# Antibody Fv design against a Fredinandcohnia IDEAL domain-containing protein

Target, the IDEAL domain-containing protein (possibly one domain of it): MKMGLGKVNVLKHRFVLLKTSVIEVECPCTNCEGLKKIEVKKGTILTITPDRKFVDSLGWYVLVDFDDKCQVYINIHDFEKYYFENIFCSFIDLDLKLNYIEYKLDESLDERNEEAFHILTNELSDLNELREKIIRDMSIYNDV

Starting Fv (chains numbered sequentially, with H: for heavy, L: for light and no prefix for the target): VH: QITLKESGPTLVKPTQTLTLTCTFSGFSLDDVFVIISWIRQPPGKALEWLASIDDDDEKFYNPSLKSRLTVTKDTSKNQVVLTMTNMDPVDTATYYCARGTFIMIGYWGQGTLVTVSS VL: DIQMTQSPSSLSTSVGDRVTITCRASQDINLHLAWYQQKPGKAPKLLIYDAKTLYSGVASRFSGSGSGTDFTFTISSLQPEDVATYFCQQRLHVTLTFGQGTKLEIK

Predicted structure:
């Protein structure tokens, strides 16, 4: 695993899982060939590494760190699909989501929309917990 | 809104080097999963991929043309540049730049016709 | 290189008809196939990616199916504005390749 990416690269190459999901991965060892499905928990931090490999008929795979503990290969096509389906988002995307939700929360108060207020408050709480985990992770990078 | 525009010469003589610039707006080359691709289409013929450059500065080239192609980017100018050496009349085509990801190409420039003729 | 073969090369049919275009890959490309529409003098427009996923803003009359080597693109009810050339593209490998295209016309 490569270390020492800059702060901008950490924000670009790191993602947080927004909801617990089953994803398809490939074991990195040469004797464990084949696709496996694993459950990944909400709040897991994924780091894209520079390591790539091409698997005949399946395409390009990228080696991804999960919580800086284990590494698996994920099909780049699948990884990108998960991103666009909002299964995970980048650290920058999370800040944008929080800003948007804070805006909508203020709007719900102005409009006296109690239902929207409760929904948005729950979303804000969930995303703030994820943001705190990200901040802790970034602090580890900067303090090393 | 995302836009891309190709610029460069429209007439090139055989053996000369073609340089095309893709200028874009509405996104950054440092955005996640951004890939800029150069694709050409000879009149009445199929599209042919030439080269791509991604957000990590990884470059990919059509193997049959690799020795003639160079792609570079300048993030501060929102530009990607394609250079193709030793132009031949068979290289006459409309040249497109396009923005996509690993799974799709969702935004295309309008294209620029490059004619290679004596 | 992965070669993409489309059939038919041209097709003439009536408004309201069902249109079917096929694309065959020279090797297994899983679901890594896209379909594009191109009108004369215009850049291509993405319709379908991942073999069967409709791109944002694309009409529901367009659909795709298939996996592996054999893929099908369908227009459920042809509209006048659908006159164009349609082509497939494999995206399994970074060395992208395109089908030769199918020219669709209205009788």
């Amino acid at each position: 695993m490569k270390m020492g990416l800059g702060k901008v690269n950490v924000l670009k190459h790191r993602f947080v899982l927004l909801k617990t999901s089953v994803i398809e991965v490939e074991c990195p060892c040469t004797n464990c060939e084949g696709l496996k499905k694993i459950e990944v928990k909400k709040g897991t931090i994924l780091t894209i590494t520079p390591d790539r490999k091409f698997v005949d008929s399946l395409g390009w795979y990228v080696l991804v760190d999960f919580d800086d503990k284990c590494q698996v290969y994920i099909n780049i096509h699948d990884f990108e699909k998960y991103y666009f389906e909002n299964i995970f988002c980048s650290f920058i995307d999370l800040d944008l989501k929080l800003n948007y939700i804070e805006y909508k929360l203020d709007e719900s108060l102005d409009e006296r929309n109690e239902e929207a207020f409760h929904i948005l408050t729950n979303e804000l709480s969930d995303l703030n917990e994820l943001r705190e985990k990200i901040i802790r992770d970034m602090s580890i990078y900067n303090d090393v | 809104q995302i836009t891309l525009k190709e610029s460069g010469p429209t007439l090139v003589k055989p053996t000369q080097t073609l340089t095309l610039t893709c200028t874009f707006s509405g996104f950054s080359l440092d955005d996640v999963f951004v890939i800029i691709s150069w694709i050409r289409q000879p009149p009445g013929k199929a599209l042919e991929w030439l080269a791509s450059i991604d957000d990590d500065d990884e470059k990919f080239y059509n193997p049959s043309l690799k020795s003639r192609l160079t792609v570079t980017k300048d993030t501060s100018k929102n530009q990607v540049v394609l250079t193709m050496t030793n132009m031949d009349p068979v290289d006459t085509a409309t040249y497109y730049c396009a923005r996509g990801t690993f799974i799709m190409i969702g935004y295309w420039g309008q294209g620029t016709l490059v004619t290679v003729s004596s | 290189d992965i070669q993409m073969t489309q059939s038919p090369s041209s097709l003439s049919t009536s408004v309201g008809d069902r249109v079917t275009i096929t694309c065959r890959a020279s090797q297994d490309i899983n679901l890594h196939l896209a379909w594009y529409q191109q009108k004369p003098g215009k850049a291509p427009k993405l319709l379908i990616y991942d073999a069967k996923t409709l791109y944002s803003g694309v009409a529901s009359r367009f659909s795709g199916s298939g996996s592996g080597t054999d893929f099908t693109f369908t227009i459920s009810s042809l509209q006048p504005e659908d006159v164009a050339t349609y082509f497939c593209q494999q995206r399994l490998h970074v060395t992208l390749t395109f089908g030769q295209g199918t020219k669709l016309e209205i009788k």

All structures and binding effects described here are computed, and none has been measured.

## The heavy-chain loops near target I48

With F to I at position H:33, predicted binding to the target is essentially unaffected. In CDR-H1, the ring of H:F33 rests against target I48, F79, E80 and Y83, a largely nonpolar patch. The isoleucine cannot be placed reliably, so the contacts do not explain why the smaller side chain is tolerated. The starting design remains the current lead.

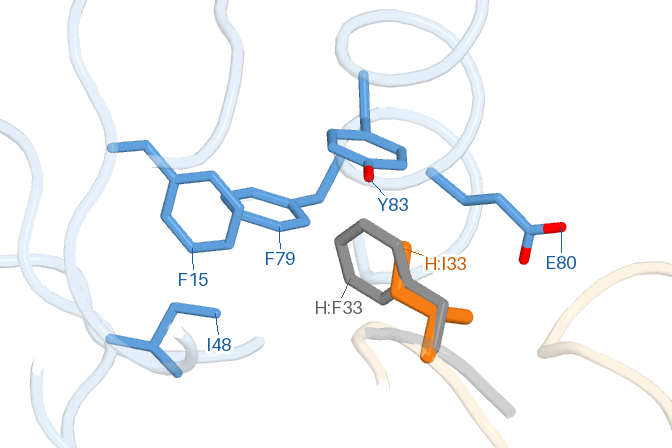
F to I at position H:33, with the old side chain in gray, the new one in orange, and target F15, I48, F79, E80 and Y83 in blue. Dashes in these pictures mark polar contacts in a single prediction; some don't hold up in repeat predictions, and the text doesn't count them.

For D to M at position H:56, the computed binding outlook is likely positive. In CDR-H2, H:D56 forms salt bridges with target K12 and R52 and a hydrogen bond to H13. Methionine gives these up and lies along H13, I48, T49 and P50, which suggests that a flexible nonpolar chain suits this surface.

Nearby, H:D54 picks up a salt bridge with R52, H:S28 gains a hydrogen bond to K12, and H:V32 meets Y83, while L:H32 loses its hydrogen bond to the backbone of target L58. Losing the aspartate may cost little because other residues take over its charged partners. This mutant becomes the current lead.

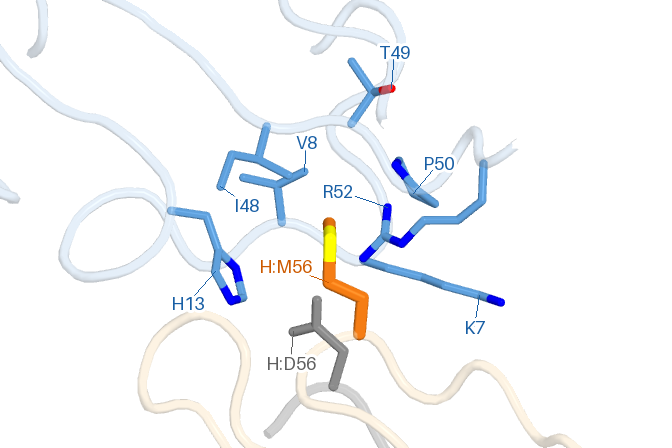
D to M at position H:56, shown with target H13, I48, T49, P50 and R52.

## CDR-L3 and CDR-H3

The mutant with H to Y at position L:93, set against the current lead, is predicted to be a weaker binder. L:H93 sits against target F54, and the placement of the tyrosine is uncertain. Its larger ring may fit this part of CDR-L3 poorly, but no contact establishes that. The histidine stays.

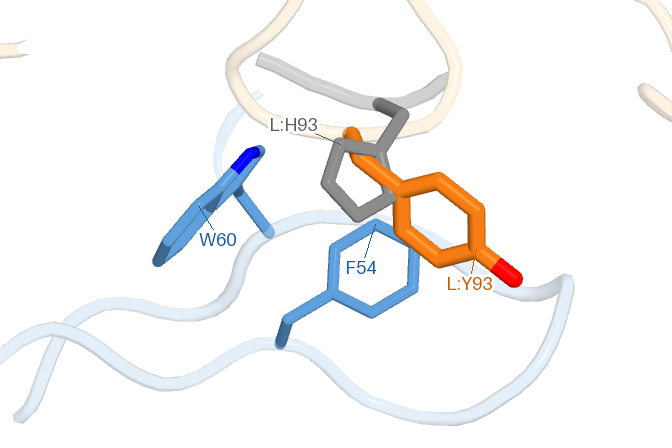
H to Y at position L:93, shown with target F54 and W60.

Under I to R at position H:103, modelled binding is about the same. Both side chains lean on target H77 and E80, and the arginine shows no salt bridge to the glutamate, so its hydrocarbon stem probably just stands in for isoleucine. Elsewhere, H:F33 trades contact with I76 for Y83, and L:D50 loses a salt bridge with K81. The substitution is not carried forward.

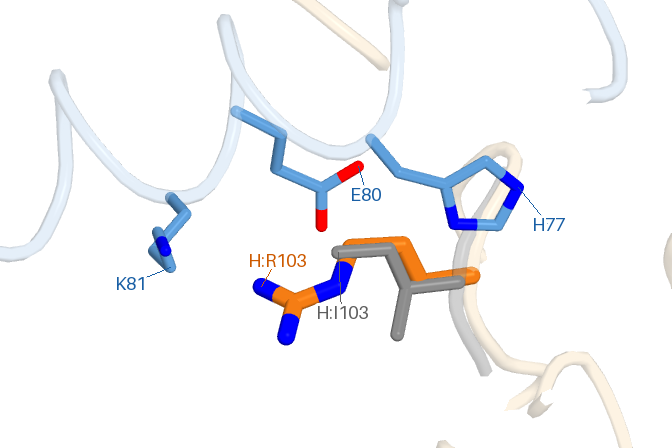
I to R at position H:103, shown with target H77, E80 and K81.

For F to L at position H:102, the predicted effect on binding is likely negative. In the current lead, H:F102 of CDR-H3 nestles against target W60 and I76. The leucine has no dependable modelled position, so it is only an inference that a smaller, nonaromatic side chain covers this hydrophobic surface less well. The phenylalanine is kept.

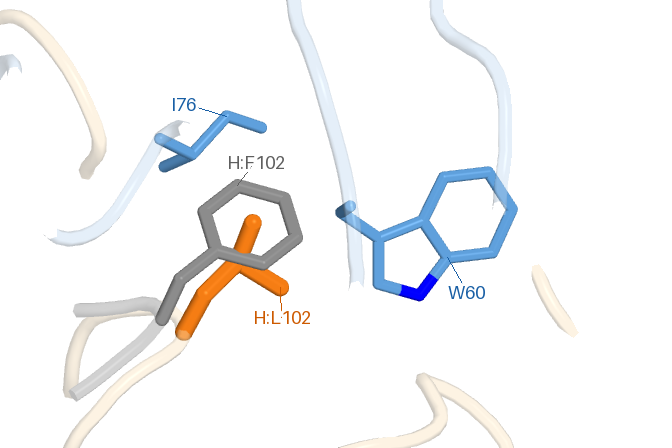
F to L at position H:102, shown with target W60 and I76.

## CDR-H2 and CDR-H1, from target R52 to K12

The mutant with E to F at position H:58 is predicted to be a far stronger binder than the current lead. H:E58 only grazes target K7 and P50, whereas the phenylalanine settles against the strand residues R52 and W60. An aromatic ring can pair favorably with both the flat, charged end of arginine and the indole of tryptophan, which plausibly explains the gain.

H:F33 also shifts its contact from I48 to Y83. The hydrogen bond from H:S28 to K12 disappears, as does a backbone hydrogen bond between H:D30 and target H13, but these losses appear to be outweighed. The current lead now carries H:M56 and H:F58.

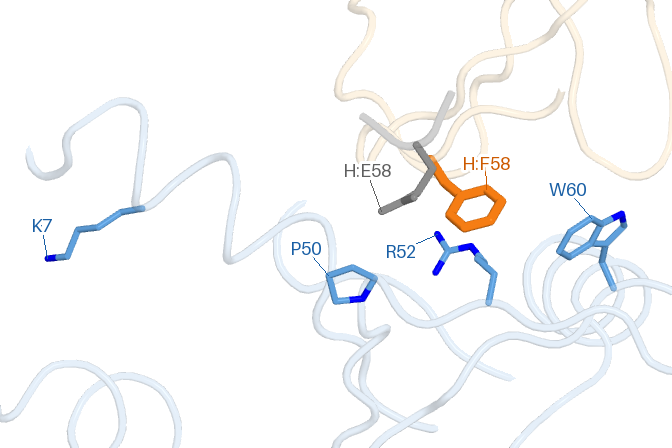
E to F at position H:58, shown with target K7, P50, R52 and W60.

With M to Y at position H:56, computed binding is far worse. Tyrosine keeps the methionine's contacts with target H13 and I48 but loses T49 and P50, and the neighboring H:F58 comes away from R52. A rigid, bulky ring probably cannot follow this surface as methionine does, and may unsettle the rest of the loop. H:M56 is retained.

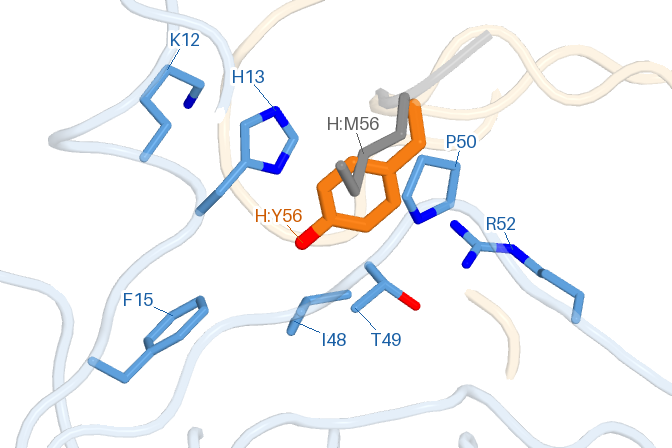
M to Y at position H:56, shown with target H13, I48, T49, P50 and R52.

For D to Y at position H:31, the modelled binding outlook is strongly negative. In CDR-H1, H:D31 forms a salt bridge with target K12, while tyrosine merely lies against that lysine. H:D30 gains its own salt bridge to K12, but this apparently does not replace the charge pair made from position H:31. The current lead is unchanged.

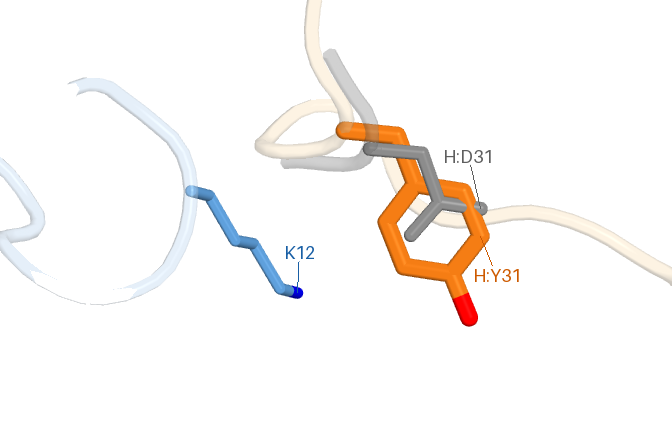
D to Y at position H:31, shown with target K12.

The mutant with D to K at position H:31, compared with the current lead, is expected to bind far more weakly. The salt bridge to target K12 is lost and the new lysine finds no lasting partner, although H:V32 now touches K12. Like charges may repel here. Since neutral tyrosine also fares badly, the missing negative charge is the simplest shared explanation, and H:D31 stays.

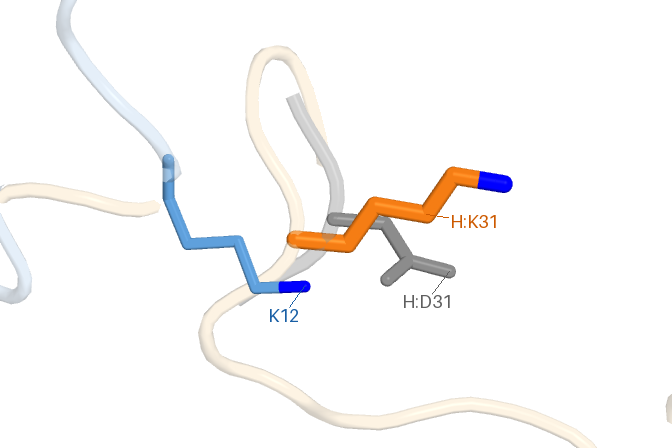
D to K at position H:31, shown with target K12.

## The CDR3 loops around target W60 and E80

Under V to E at position L:94, predicted binding is better. In the current lead, L:V94 touches target F54, and the longer glutamate reaches both F54 and W60. No salt bridge or hydrogen bond appears, so the benefit may come from extra reach across the aromatic rings more than from charge. L:E94 joins H:M56 and H:F58 in the current lead.

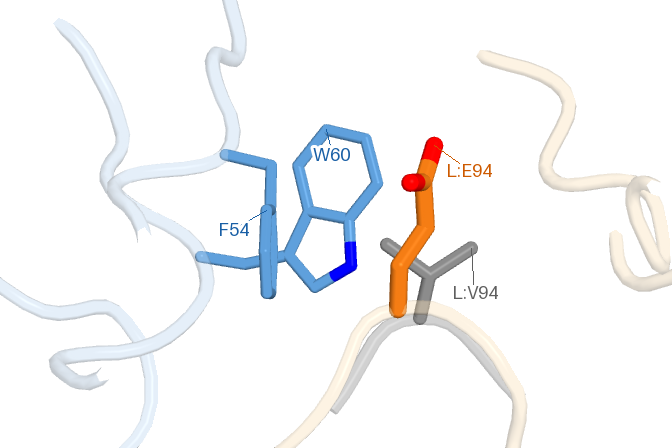
V to E at position L:94, shown with target F54 and W60.

For F to W at position H:102, the computed binding outlook is likely neutral. Phenylalanine contacts target W60, I76 and H77, while tryptophan contacts R52, V62, I76, F79 and E80. Both keep a backbone hydrogen bond with E80. Taken with the leucine mutant, this suggests that the site favors an aromatic ring, and that the larger one exchanges partners without a net gain. The current lead keeps H:F102.

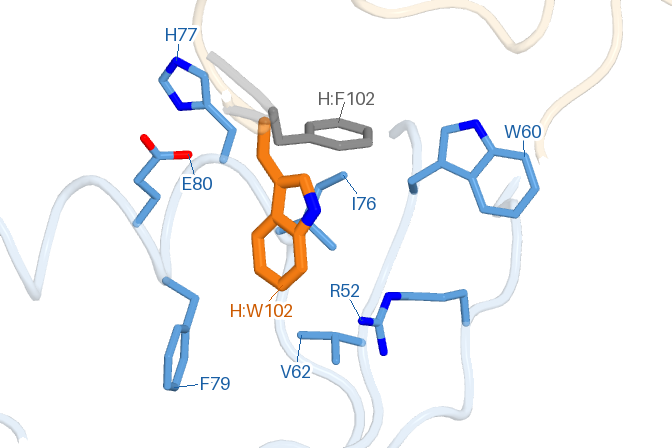
F to W at position H:102, shown with target R52, W60, V62, I76, H77, F79 and E80.

The mutant with R to L at position L:91 is modelled as a weaker binder than the current lead. Neither side chain makes a persistent contact with the target. However, H:F102 loses its backbone hydrogen bond with E80, while H:D30 regains one with target H13. The arginine may help to hold the neighboring CDR-H3 in place, which would make its role indirect. It is retained.

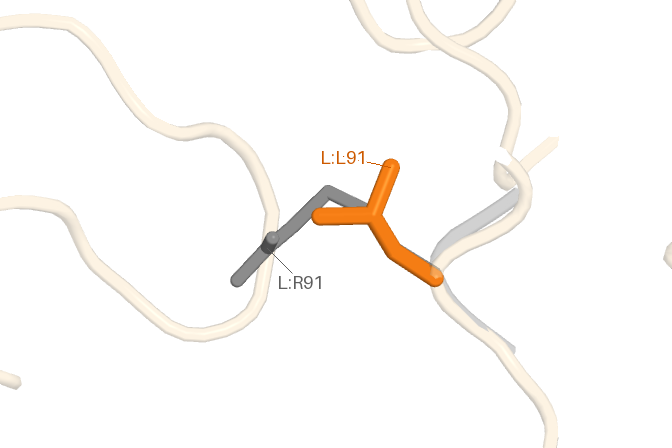
R to L at position L:91, with no target residue near enough to be drawn.

## Heavy-chain contacts with target F15, E80 and W60

With V to P at position H:32, expected binding is little changed. Valine touches target H13 and F15, and proline touches K12 and F15. H:D30 gains a salt bridge with K12 and a backbone hydrogen bond with H13, and H:D55 gains a salt bridge with R52. These additions bring no clear benefit, perhaps because polar groups must shed water to pair. The valine stays.

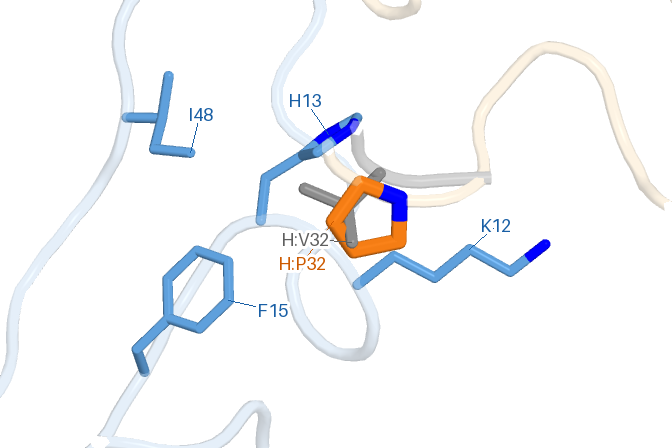
V to P at position H:32, shown with target K12, H13, F15 and I48.

For T to S at position H:101, the predicted effect on binding is likely neutral. Threonine both hydrogen-bonds to target E80 and rests against it, while serine keeps only the hydrogen bond. The threonine's methyl group therefore seems to contribute little. The substitution is not adopted.

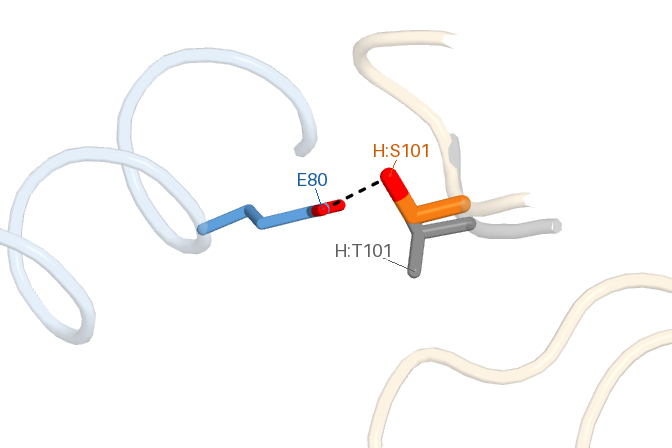
T to S at position H:101, shown with target E80.

The mutant with F to M at position H:60, set against the current lead, is computed to be a roughly equivalent binder. Either side chain in CDR-H2 lies against target W60, and the mutant adds a contact between H:M56 and K7. Nonpolar contact seems sufficient here, with or without a ring. The current lead keeps H:F60.

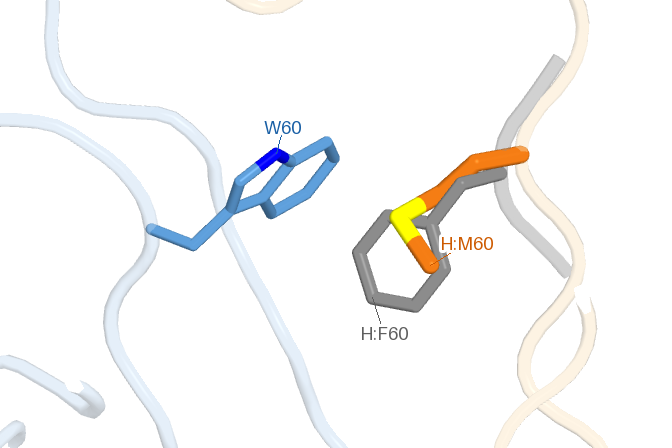
F to M at position H:60, shown with target W60.

## The interface as a whole

The best design combines D to M at position H:56, E to F at position H:58 and V to E at position L:94. It is predicted to bind far better than the starting Fv, with moderate confidence in the modelled interface.

Its sequence: VH: QITLKESGPTLVKPTQTLTLTCTFSGFSLDDVFVIISWIRQPPGKALEWLASIDDMDFKFYNPSLKSRLTVTKDTSKNQVVLTMTNMDPVDTATYYCARGTFIMIGYWGQGTLVTVSS VL: DIQMTQSPSSLSTSVGDRVTITCRASQDINLHLAWYQQKPGKAPKLLIYDAKTLYSGVASRFSGSGSGTDFTFTISSLQPEDVATYFCQQRLHETLTFGQGTKLEIK

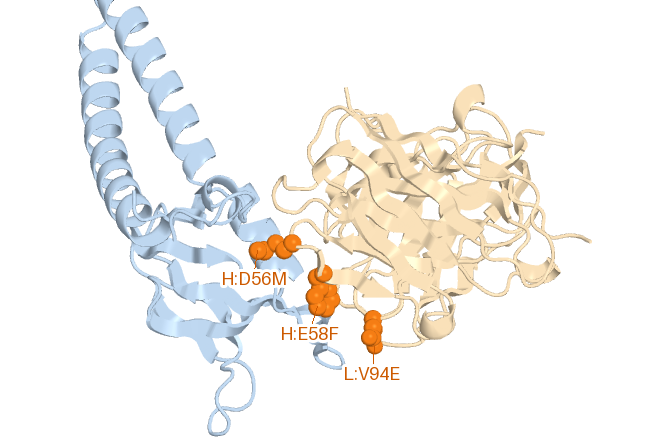
The final complex, with the target in pale blue, the binder in pale orange, and the side chains that differ from the start as orange spheres.

The predictions favor covering the target's strand residues R52, F54 and W60. This calls for an aromatic ring at H:58, a nonpolar side chain at H:60, and enough reach at L:94 to meet both F54 and W60. Beside this patch, flexible methionine at H:56 suits the surface formed by H13 and I48 to P50.

Along the target helix, they favor an aromatic residue at H:102 against I76, with its backbone hydrogen bond to E80 intact. Either threonine or serine serves at H:101, and H:33 and H:103 tolerate the substitutions tried. Among the charged positions, the clearest preference is for aspartate at H:31, facing K12. H:D54 pairs with R52, and L:H32 and L:D50 hydrogen-bond to target H77, though no mutant tests these residues.

The predictions argue against removing the negative charge at H:31, placing tyrosine at H:56 or L:93, and reducing H:102 to leucine. They also disfavor leucine in place of L:R91, even though that residue has no stable contact with the target.